Engineer: What kind of surface does this nanobody cover on its target, the CCR4-NOT transcription complex subunit 3 like protein from Protostomia? Here are the sequences.

Target: MQIRREIERCLKKVSEGVETFEDIWQKVHNATNTNQKEKYEADLKKEIKKLQRLRDQIKTWMASIKN

Starting nanobody: QVKLEESGGGSVQAGGSLRLSCAASGHSFGILSFGWFRQVPGKEREGVARIRIGSGRTWYADSVRDRFTISQDNAKNTVYLQMNSLKLEDTAIYYCTLLAFSIDASELFPTVWGQGTQVTVSS

This is the structural model for those sequences.
């Protein structure tokens, strides 16, 4: 029960992070100068890493349930 | 695997209209948004319009605002770009794109691009 609630909490954070990713992704493709584009690309990489860690945490909890 | 097929491109006189279509098919991810980009040879790709799936929220480049309209069908598999009051500078290859999210894939945010469709505006 508690692990399931932790997974649900992380999935909510993933959903929020996906919206943030899309907003930044749009800014990268709409950027008008190189410095602005590079900043948004760096922000995008940070968001991807955050979401990868959340995904990995969820996969770890799911494996512990099945075993 | 998702594929995008664009249609509706062609030649038109300035002031005319064209409607581009983009149909998504194949194995679907969690699609976040569809968009249109355009490219003039020798220049970088330029975002034209995007539509967020679910909310229907749209974004337009300033150069096409009030002339172009992006929309989607009820099944959210097809997006359209209505291009009105076309100008010579709208001549380009138009690419349909989608942005997706997949928690199970090695790439979390797959982007799919169509092959492009030529739009030529003449005076």
């Amino acid at each position: 029960m508690q692990i399931r609630r932790e997974i649900e909490r992380c999935l909510k954070k993933v959903s929020e992070g996906v919206e943030t990713f899309e907003d930044i992704w749009q800014k990268v493709h709409n950027a008008t100068n190189t410095n602005q584009k590079e900043k948004y690309e760096a922000d995008l990489k940070k968001e991807i890493k955050k979401l990868q860690r959340l995904r990995d945490q969820i996969k770890t909890w799911m494996a512990s349930i099945k075993n | 695997q998702v594929k995008l097929e664009e249609s509706g491109g062609g030649s038109v006189q300035a002031g005319g209209s064209l409607r581009l279509s983009c149909a998504a098919s194949g194995h679907s991810f969690g699609i976040l948004s569809f968009g249109w980009f355009r490219q003039v040879p020798g220049k970088e790709r330029e975002g034209v319009a995007r539509i967020r799936i679910g909310s229907g929220r749209t974004w337009y480049a300033d150069s096409v605002r009030d002339r172009f309209t992006i929309s989607q069908d009820n099944a959210k598999n097809t997006v359209y770009l209505q291009m009105n009051s076309l100008k010579l500078e709208d001549t380009a290859i138009y690419y349909c794109t989608l942005l997706a999210f997949s928690i199970d894939a090695s790439e979390l945010f797959p982007t799919v691009w169509g092959q492009g469709t030529q739009v030529t505006v003449s005076s």

Analyst: It covers a helical surface that mixes greasy and charged side chains. The target's V14, V18, F21, I48 and L51 form a hydrophobic patch. Nearby are the acidic E19, E22 and D23, a stretch with W25, Q26, H29 and N30, and another with Q52, R55, I58, K59 and M62. Every structure and outcome here is computed, with effects on binding predicted from modelled interfaces rather than measured.

Engineer: How does the starting design sit there?

Analyst: Numbering the nanobody sequentially along its chain, CDR3 supplies L99, F101, I103, L108 and F109, which cover the hydrophobic patch and its edges. In CDR1, L32 touches the target's V18 and S33 hydrogen-bonds to E22. In CDR2, R52 pairs with E22 and D23, while R50 and W59 lie by Q26. Framework F37 rests against W25 and H29. Each step is compared with the parent, meaning the leading design at that point.

Engineer: What does S106G in the binder's CDR3 do?

Analyst: It is expected to hurt. S106 has no lasting contact with the target, yet the glycine variant cannot be placed reliably, so contacts don't explain the result. Glycine may loosen a loop that has to present several hydrophobic side chains. The starting design remains the parent.

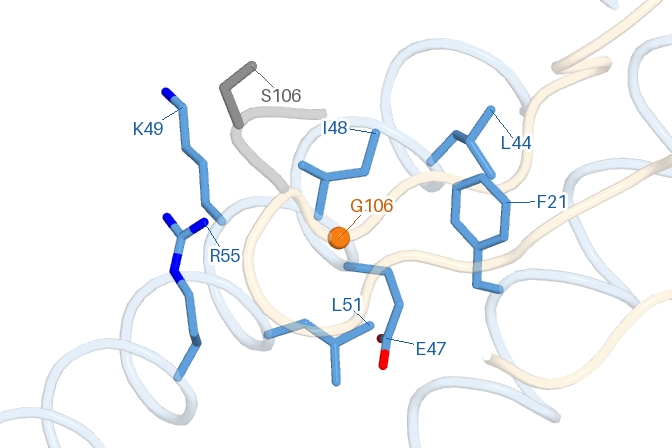
S106G laid onto the parent's pose near the target's I48, L51 and R55, with the old side chain gray, the new one orange and target residues blue. Dashes in these pictures mark polar contacts in a single prediction; the text goes by what most predictions agree on, which may be fewer bonds.

Engineer: And F101K, in the same loop?

Analyst: Predicted affinity falls. The binder's F101 lies against the target's V14 and V18, and with lysine the model finds no convincing arrangement. Valines offer nothing to compensate a buried charge, so this spot probably prefers a nonpolar partner. The mutation is dropped.

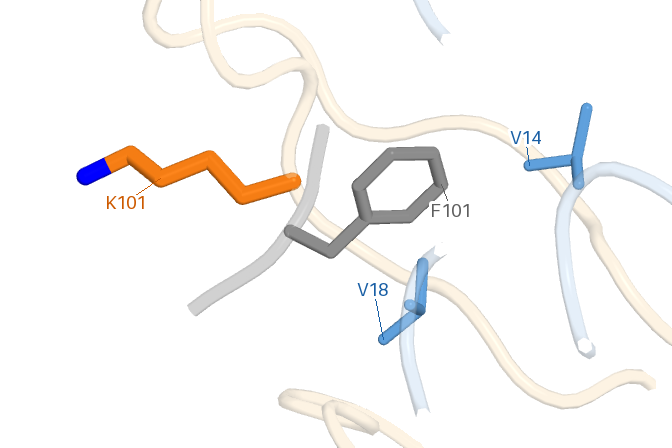
F101K beside the target's V14 and V18.

Engineer: What about R52Y in CDR2 together with L99I in CDR3?

Analyst: The predicted effect is negative. In the parent, R52 forms salt bridges with the target's E22 and D23, and L99 nestles against F21, E22 and W25. The variant's placement is uncertain. Tyrosine gives up the positive charge, and isoleucine branches closer to the backbone than leucine. Either could matter, and neither is kept.

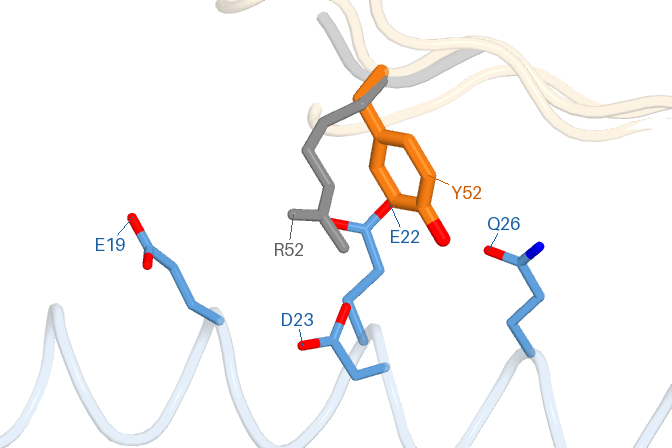
R52Y laid onto the parent's pose, with the target's E19, E22, D23 and Q26.

Engineer: How do D104W and P110Q fare, both in CDR3?

Analyst: Predicted affinity rises sharply. D104 only grazes the target's K59, whereas W104 lies across R55, I58 and K59. A broad indole ring can cover isoleucine and the hydrocarbon stems of arginine and lysine. Elsewhere, the binder's I103 gains V14 and L108 loses R55. Position 110 has no persistent contact as either proline or glutamine. The tryptophan is the more visible explanation, but replacing proline could reshape the loop, so the credit belongs to the pair. Both enter the new parent.

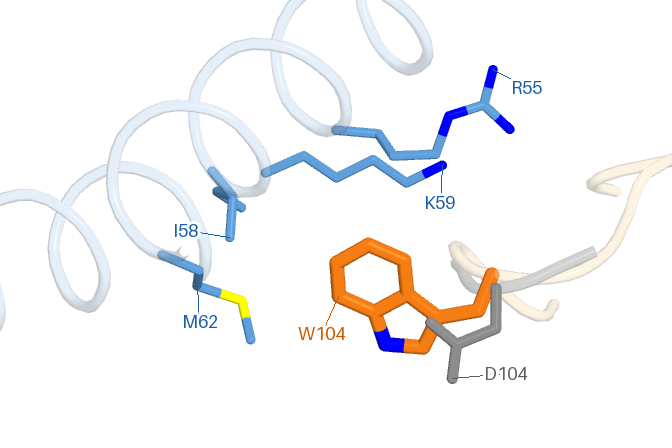
D104W with the target's R55, I58, K59 and M62.

Engineer: What happens with F109L in CDR3?

Analyst: It is expected to hurt badly. The binder's F109 spans the target's V18, F21, I48 and L51, and leucine holds only F21. Other binder residues lose contacts too: L99 with W25, I103 with V14, and W104 with R55. New ones appear, including hydrogen bonds from the G47 backbone to the target's N30 and from R50 to Q26, but evidently do not compensate. The ring seems to fill the patch in a way leucine cannot, and F109 stays.

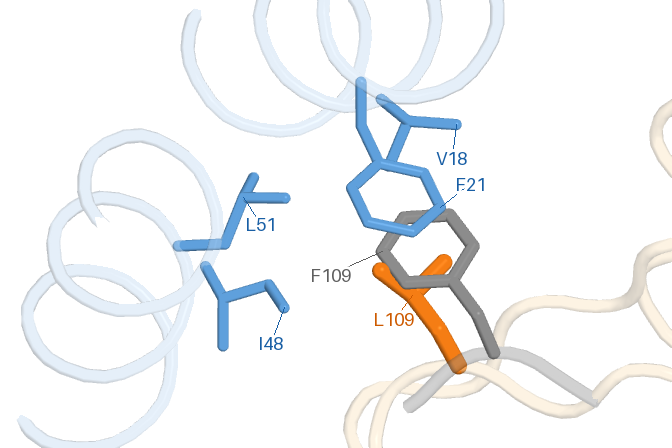
F109L with the target's V18, F21, I48 and L51.

Engineer: Suppose R50K in CDR2 comes with W104F in CDR3.

Analyst: Then predicted affinity drops. K50 touches the target's W25 and Q26, just as R50 does. F104, however, only brushes I58, K59 and M62, where tryptophan sits firmly against R55, I58 and K59. That points toward the smaller ring as the cause, although this step cannot separate the mutations. The parent is unchanged.

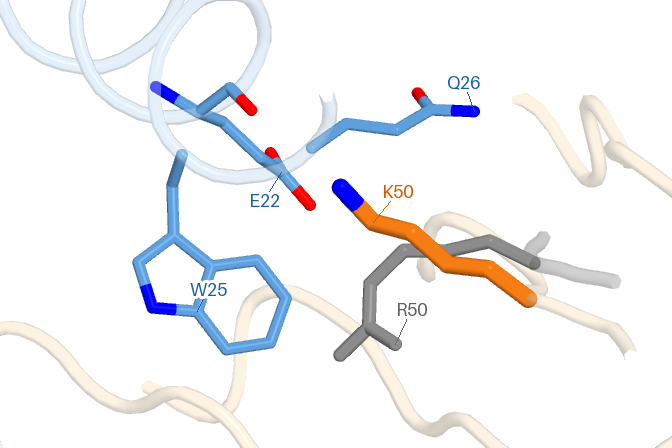
R50K with the target's E22, W25 and Q26.

Engineer: And F109V?

Analyst: Its predicted effect is negative. Valine keeps the target's F21 but loses V18, I48 and L51, and the binder's W104 lets go of R55. Meanwhile L108 picks up R55, and R50 reaches E22 and hydrogen-bonds to Q26. As with leucine, the patch appears underfilled, though the contacts don't clearly show why the smaller valine costs less. It is not adopted.

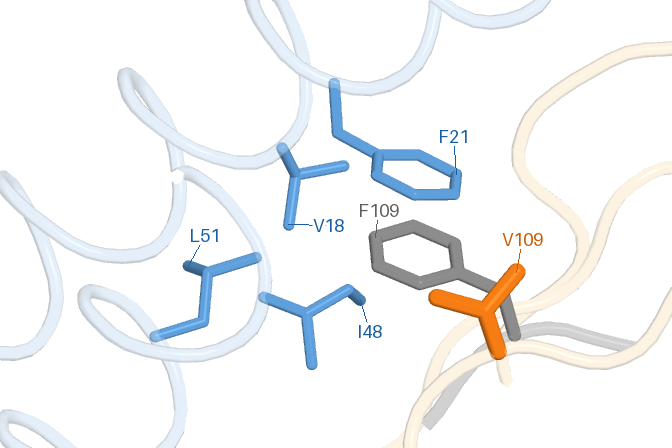
F109V with the target's V18, F21, I48 and L51.

Engineer: What about the neighbouring position, with L108F?

Analyst: That is expected to help. In this parent, L108 touches just the target's L51, while phenylalanine extends over I48, L51, Q52 and R55. The larger, flat side chain plausibly covers both the edge of the hydrophobic patch and the stems of the polar residues beside it. F108 joins W104 and Q110 in the parent.

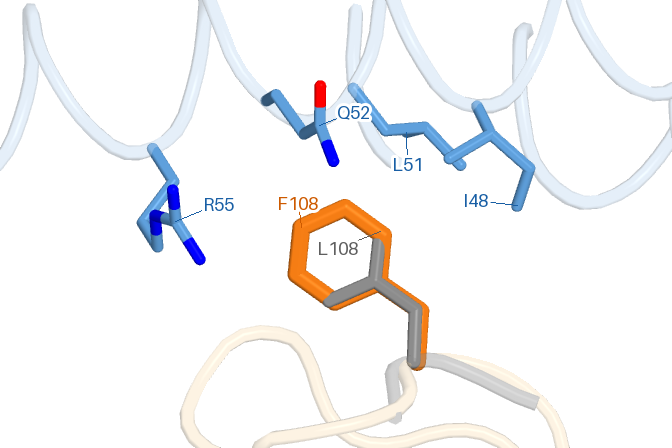
L108F with the target's I48, L51, Q52 and R55.

Engineer: How does W59F in CDR2 compare?

Analyst: Predicted affinity is essentially unchanged. Tryptophan rests against the target's N30, and phenylalanine against Q26 and N30. Either ring seems adequate beside these polar side chains, so the parent keeps W59.

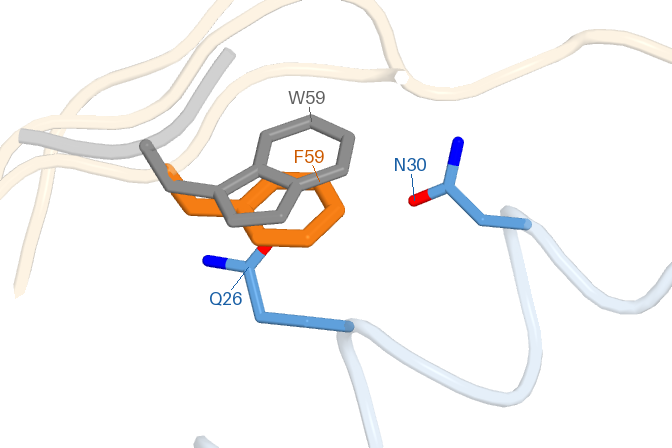
W59F beside the target's Q26 and N30.

Engineer: And T111L, toward the end of CDR3?

Analyst: The predicted effect is neutral. Threonine skims the target's W25 and leucine makes fuller contact with it, but a closer contact does not always bring a predicted gain. T111 is retained.

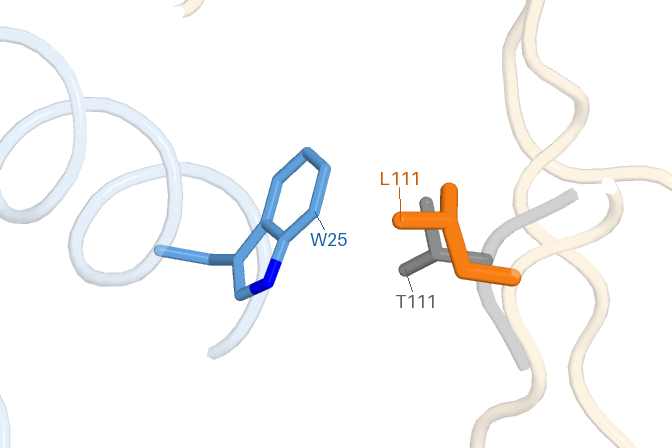
T111L beside the target's W25.

Engineer: What comes of R52K with L99P?

Analyst: Predicted affinity falls steeply. In this parent, R52 forms a salt bridge with the target's E19, and L99 lies against E22 and W25. The variant has no dependable binding pose. Lysine preserves the charge but has fewer hydrogen-bonding options than arginine, while proline restricts the backbone and removes its amide hydrogen. The blame cannot be divided, and both are discarded.

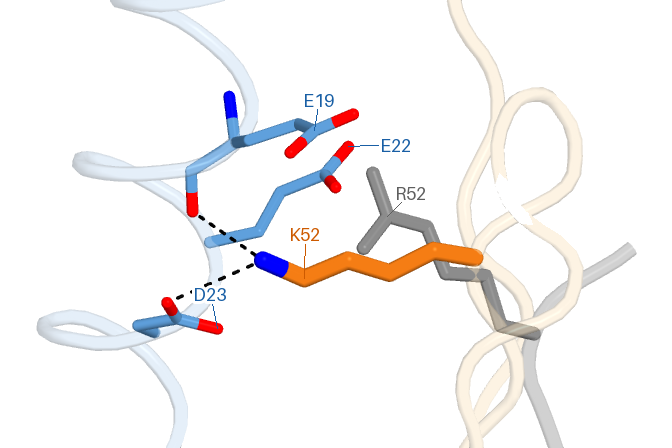
R52K with the target's E19, E22 and D23.

Engineer: What does F109Y do?

Analyst: It makes little predicted difference. Tyrosine keeps the target's F21 and I48, and trades V18 and L51 for W25. The binder's F101 loses V14, while L32 gains E22, L99 gains F21, and R57 forms a salt bridge with E19. Set beside leucine and valine, this suggests that an aromatic ring is what matters here. With no gain from the hydroxyl, F109 stays.

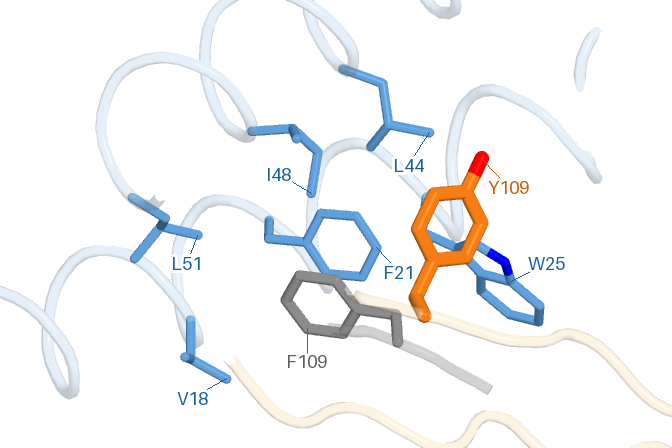
F109Y with the target's V18, F21, W25, L44, I48 and L51.

Engineer: And L99K by itself?

Analyst: The predicted effect is strongly negative. Leucine sits against the target's E22 and W25, and with lysine the model cannot settle on a placement. An amine might seem a natural partner for E22, but its compact charge may be costly to shield from water beside W25. There are no reliable new contacts to check that against. The mutation is rejected.

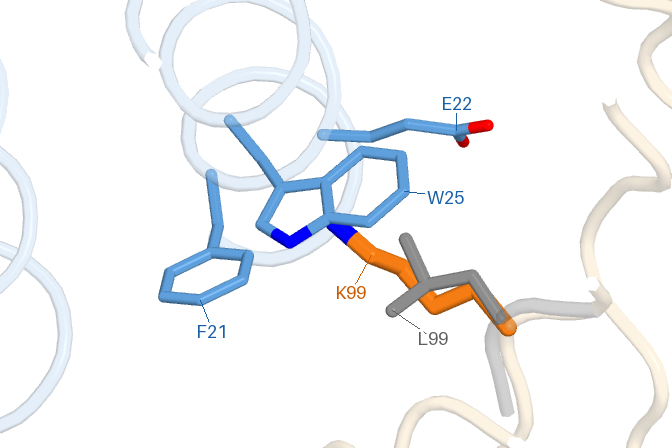
L99K laid onto the parent's pose, with the target's F21, E22 and W25.

Engineer: What about L99E?

Analyst: It is expected to hurt a great deal. Glutamate loses the target's E22 and hardly reaches W25, and the whole binder shifts. Its L32 moves from V18 to F21 and W25, and R52 also meets W25. S33 loses its hydrogen bond to E22, and F37 leaves W25. Repulsion between the new acid and E22 is a likely cause. This one is not kept either.

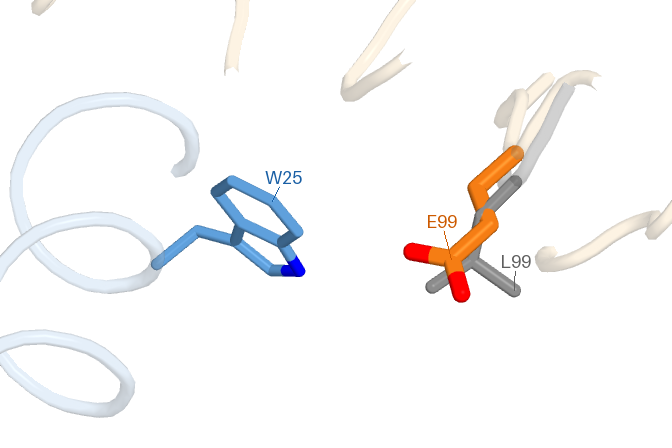
L99E beside the target's W25, with the old binder laid onto the new pose.

Engineer: And L99R?

Analyst: Predicted affinity rises. Arginine keeps leucine's contact with the target's W25 and forms a salt bridge with E22. The binder's L32 and F109 also come against E22, although the S33 hydrogen bond to it is lost. Positive charge alone cannot be the reason, given the lysine result. Arginine's longer reach and flat guanidinium group may let it pair with the acid while lying against the indole. R99 goes into the parent.

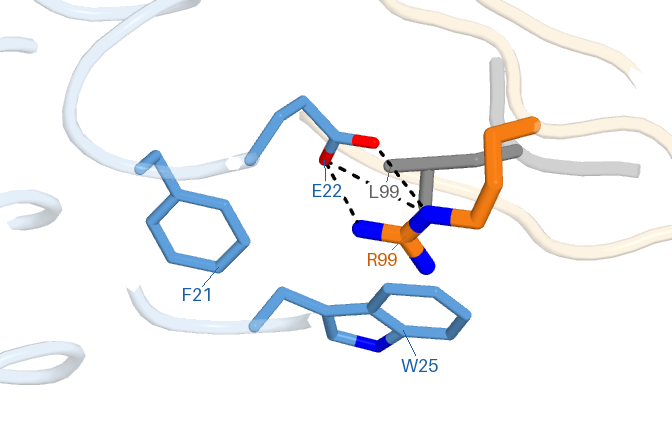
L99R with the target's F21, E22 and W25.

Engineer: How does F109M fare on that parent?

Analyst: The predicted loss of affinity is large. Phenylalanine now touches the target's V18, F21, E22, I48 and L51, and methionine retains only F21. It is hydrophobic and long, but flexible and without a broad face, which fits the inference that this position needs a ring. F109 remains.

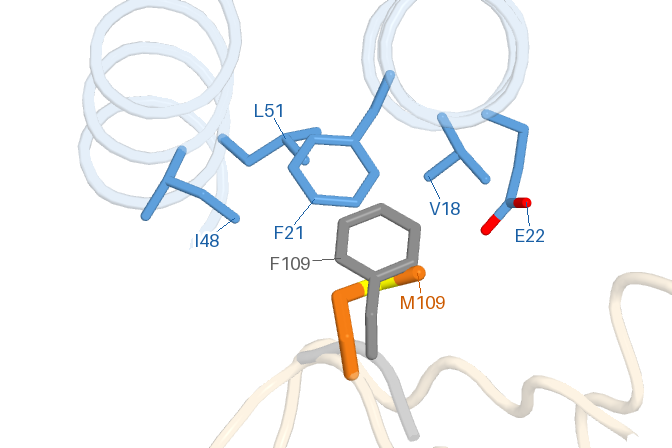
F109M with the target's V18, F21, E22, I48 and L51.

Engineer: What about F108R?

Analyst: It is expected to hurt severely. F108 covers the target's L51, Q52 and R55, and the arginine variant has no trustworthy pose. It would put a positive charge next to both R55 and the greasy L51, which probably suits neither. The parent keeps F108.

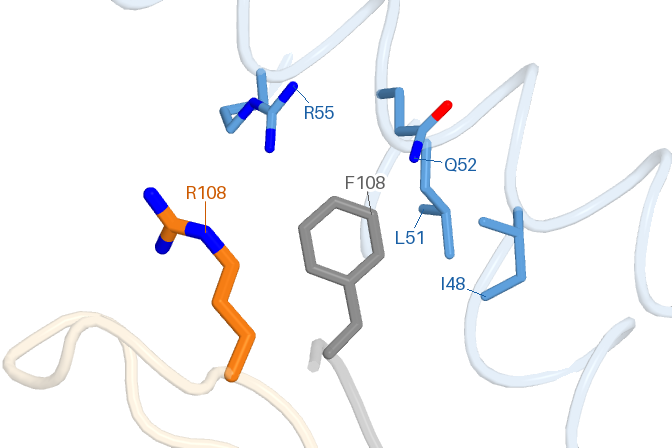
F108R laid onto the parent's pose, with the target's I48, L51, Q52 and R55.

Engineer: Which design comes out ahead overall?

Analyst: The one carrying L99R, D104W, L108F and P110Q. Its predicted affinity is far above that of the start, and its interface is modelled with confidence.

Final nanobody: QVKLEESGGGSVQAGGSLRLSCAASGHSFGILSFGWFRQVPGKEREGVARIRIGSGRTWYADSVRDRFTISQDNAKNTVYLQMNSLKLEDTAIYYCTLRAFSIWASEFFQTVWGQGTQVTVSS

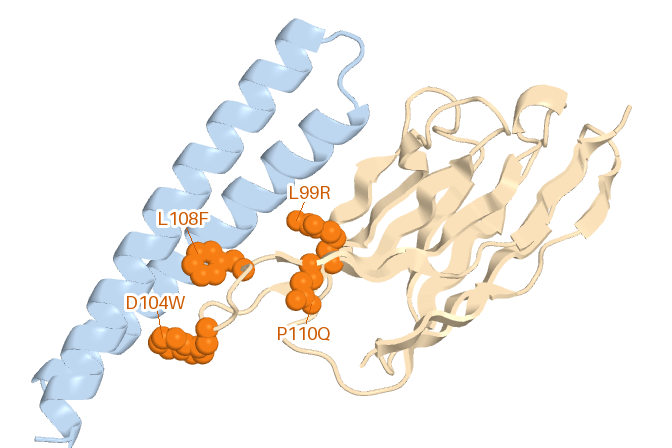
The whole final complex, with the target pale blue, the binder pale orange and the side chains that differ from the start as orange spheres.

Engineer: So what does this target want from a binder?

Analyst: The predictions favor broad hydrophobic coverage from CDR3. That means an aromatic ring at binder position 109 over the target's F21 and its neighbours, F101 against V14 and V18, and F108 against L51, Q52 and R55. They also favor W104 across R55, I58, K59 and M62, with the caveat that it arrives together with Q110.

At the acidic patch they favor arginine. The binder's R99 pairs with the target's E22 while touching W25. In the final model R52 pairs with E19 and D23, and R57 with D23, though R52 is only changed alongside another mutation and R57 is untested. Positions 59 and 111 tolerate the swaps tried, without a predicted gain.

The predictions argue against leucine, valine or methionine at 109, positive charge at 101 or 108, lysine or glutamate at 99, and glycine at 106.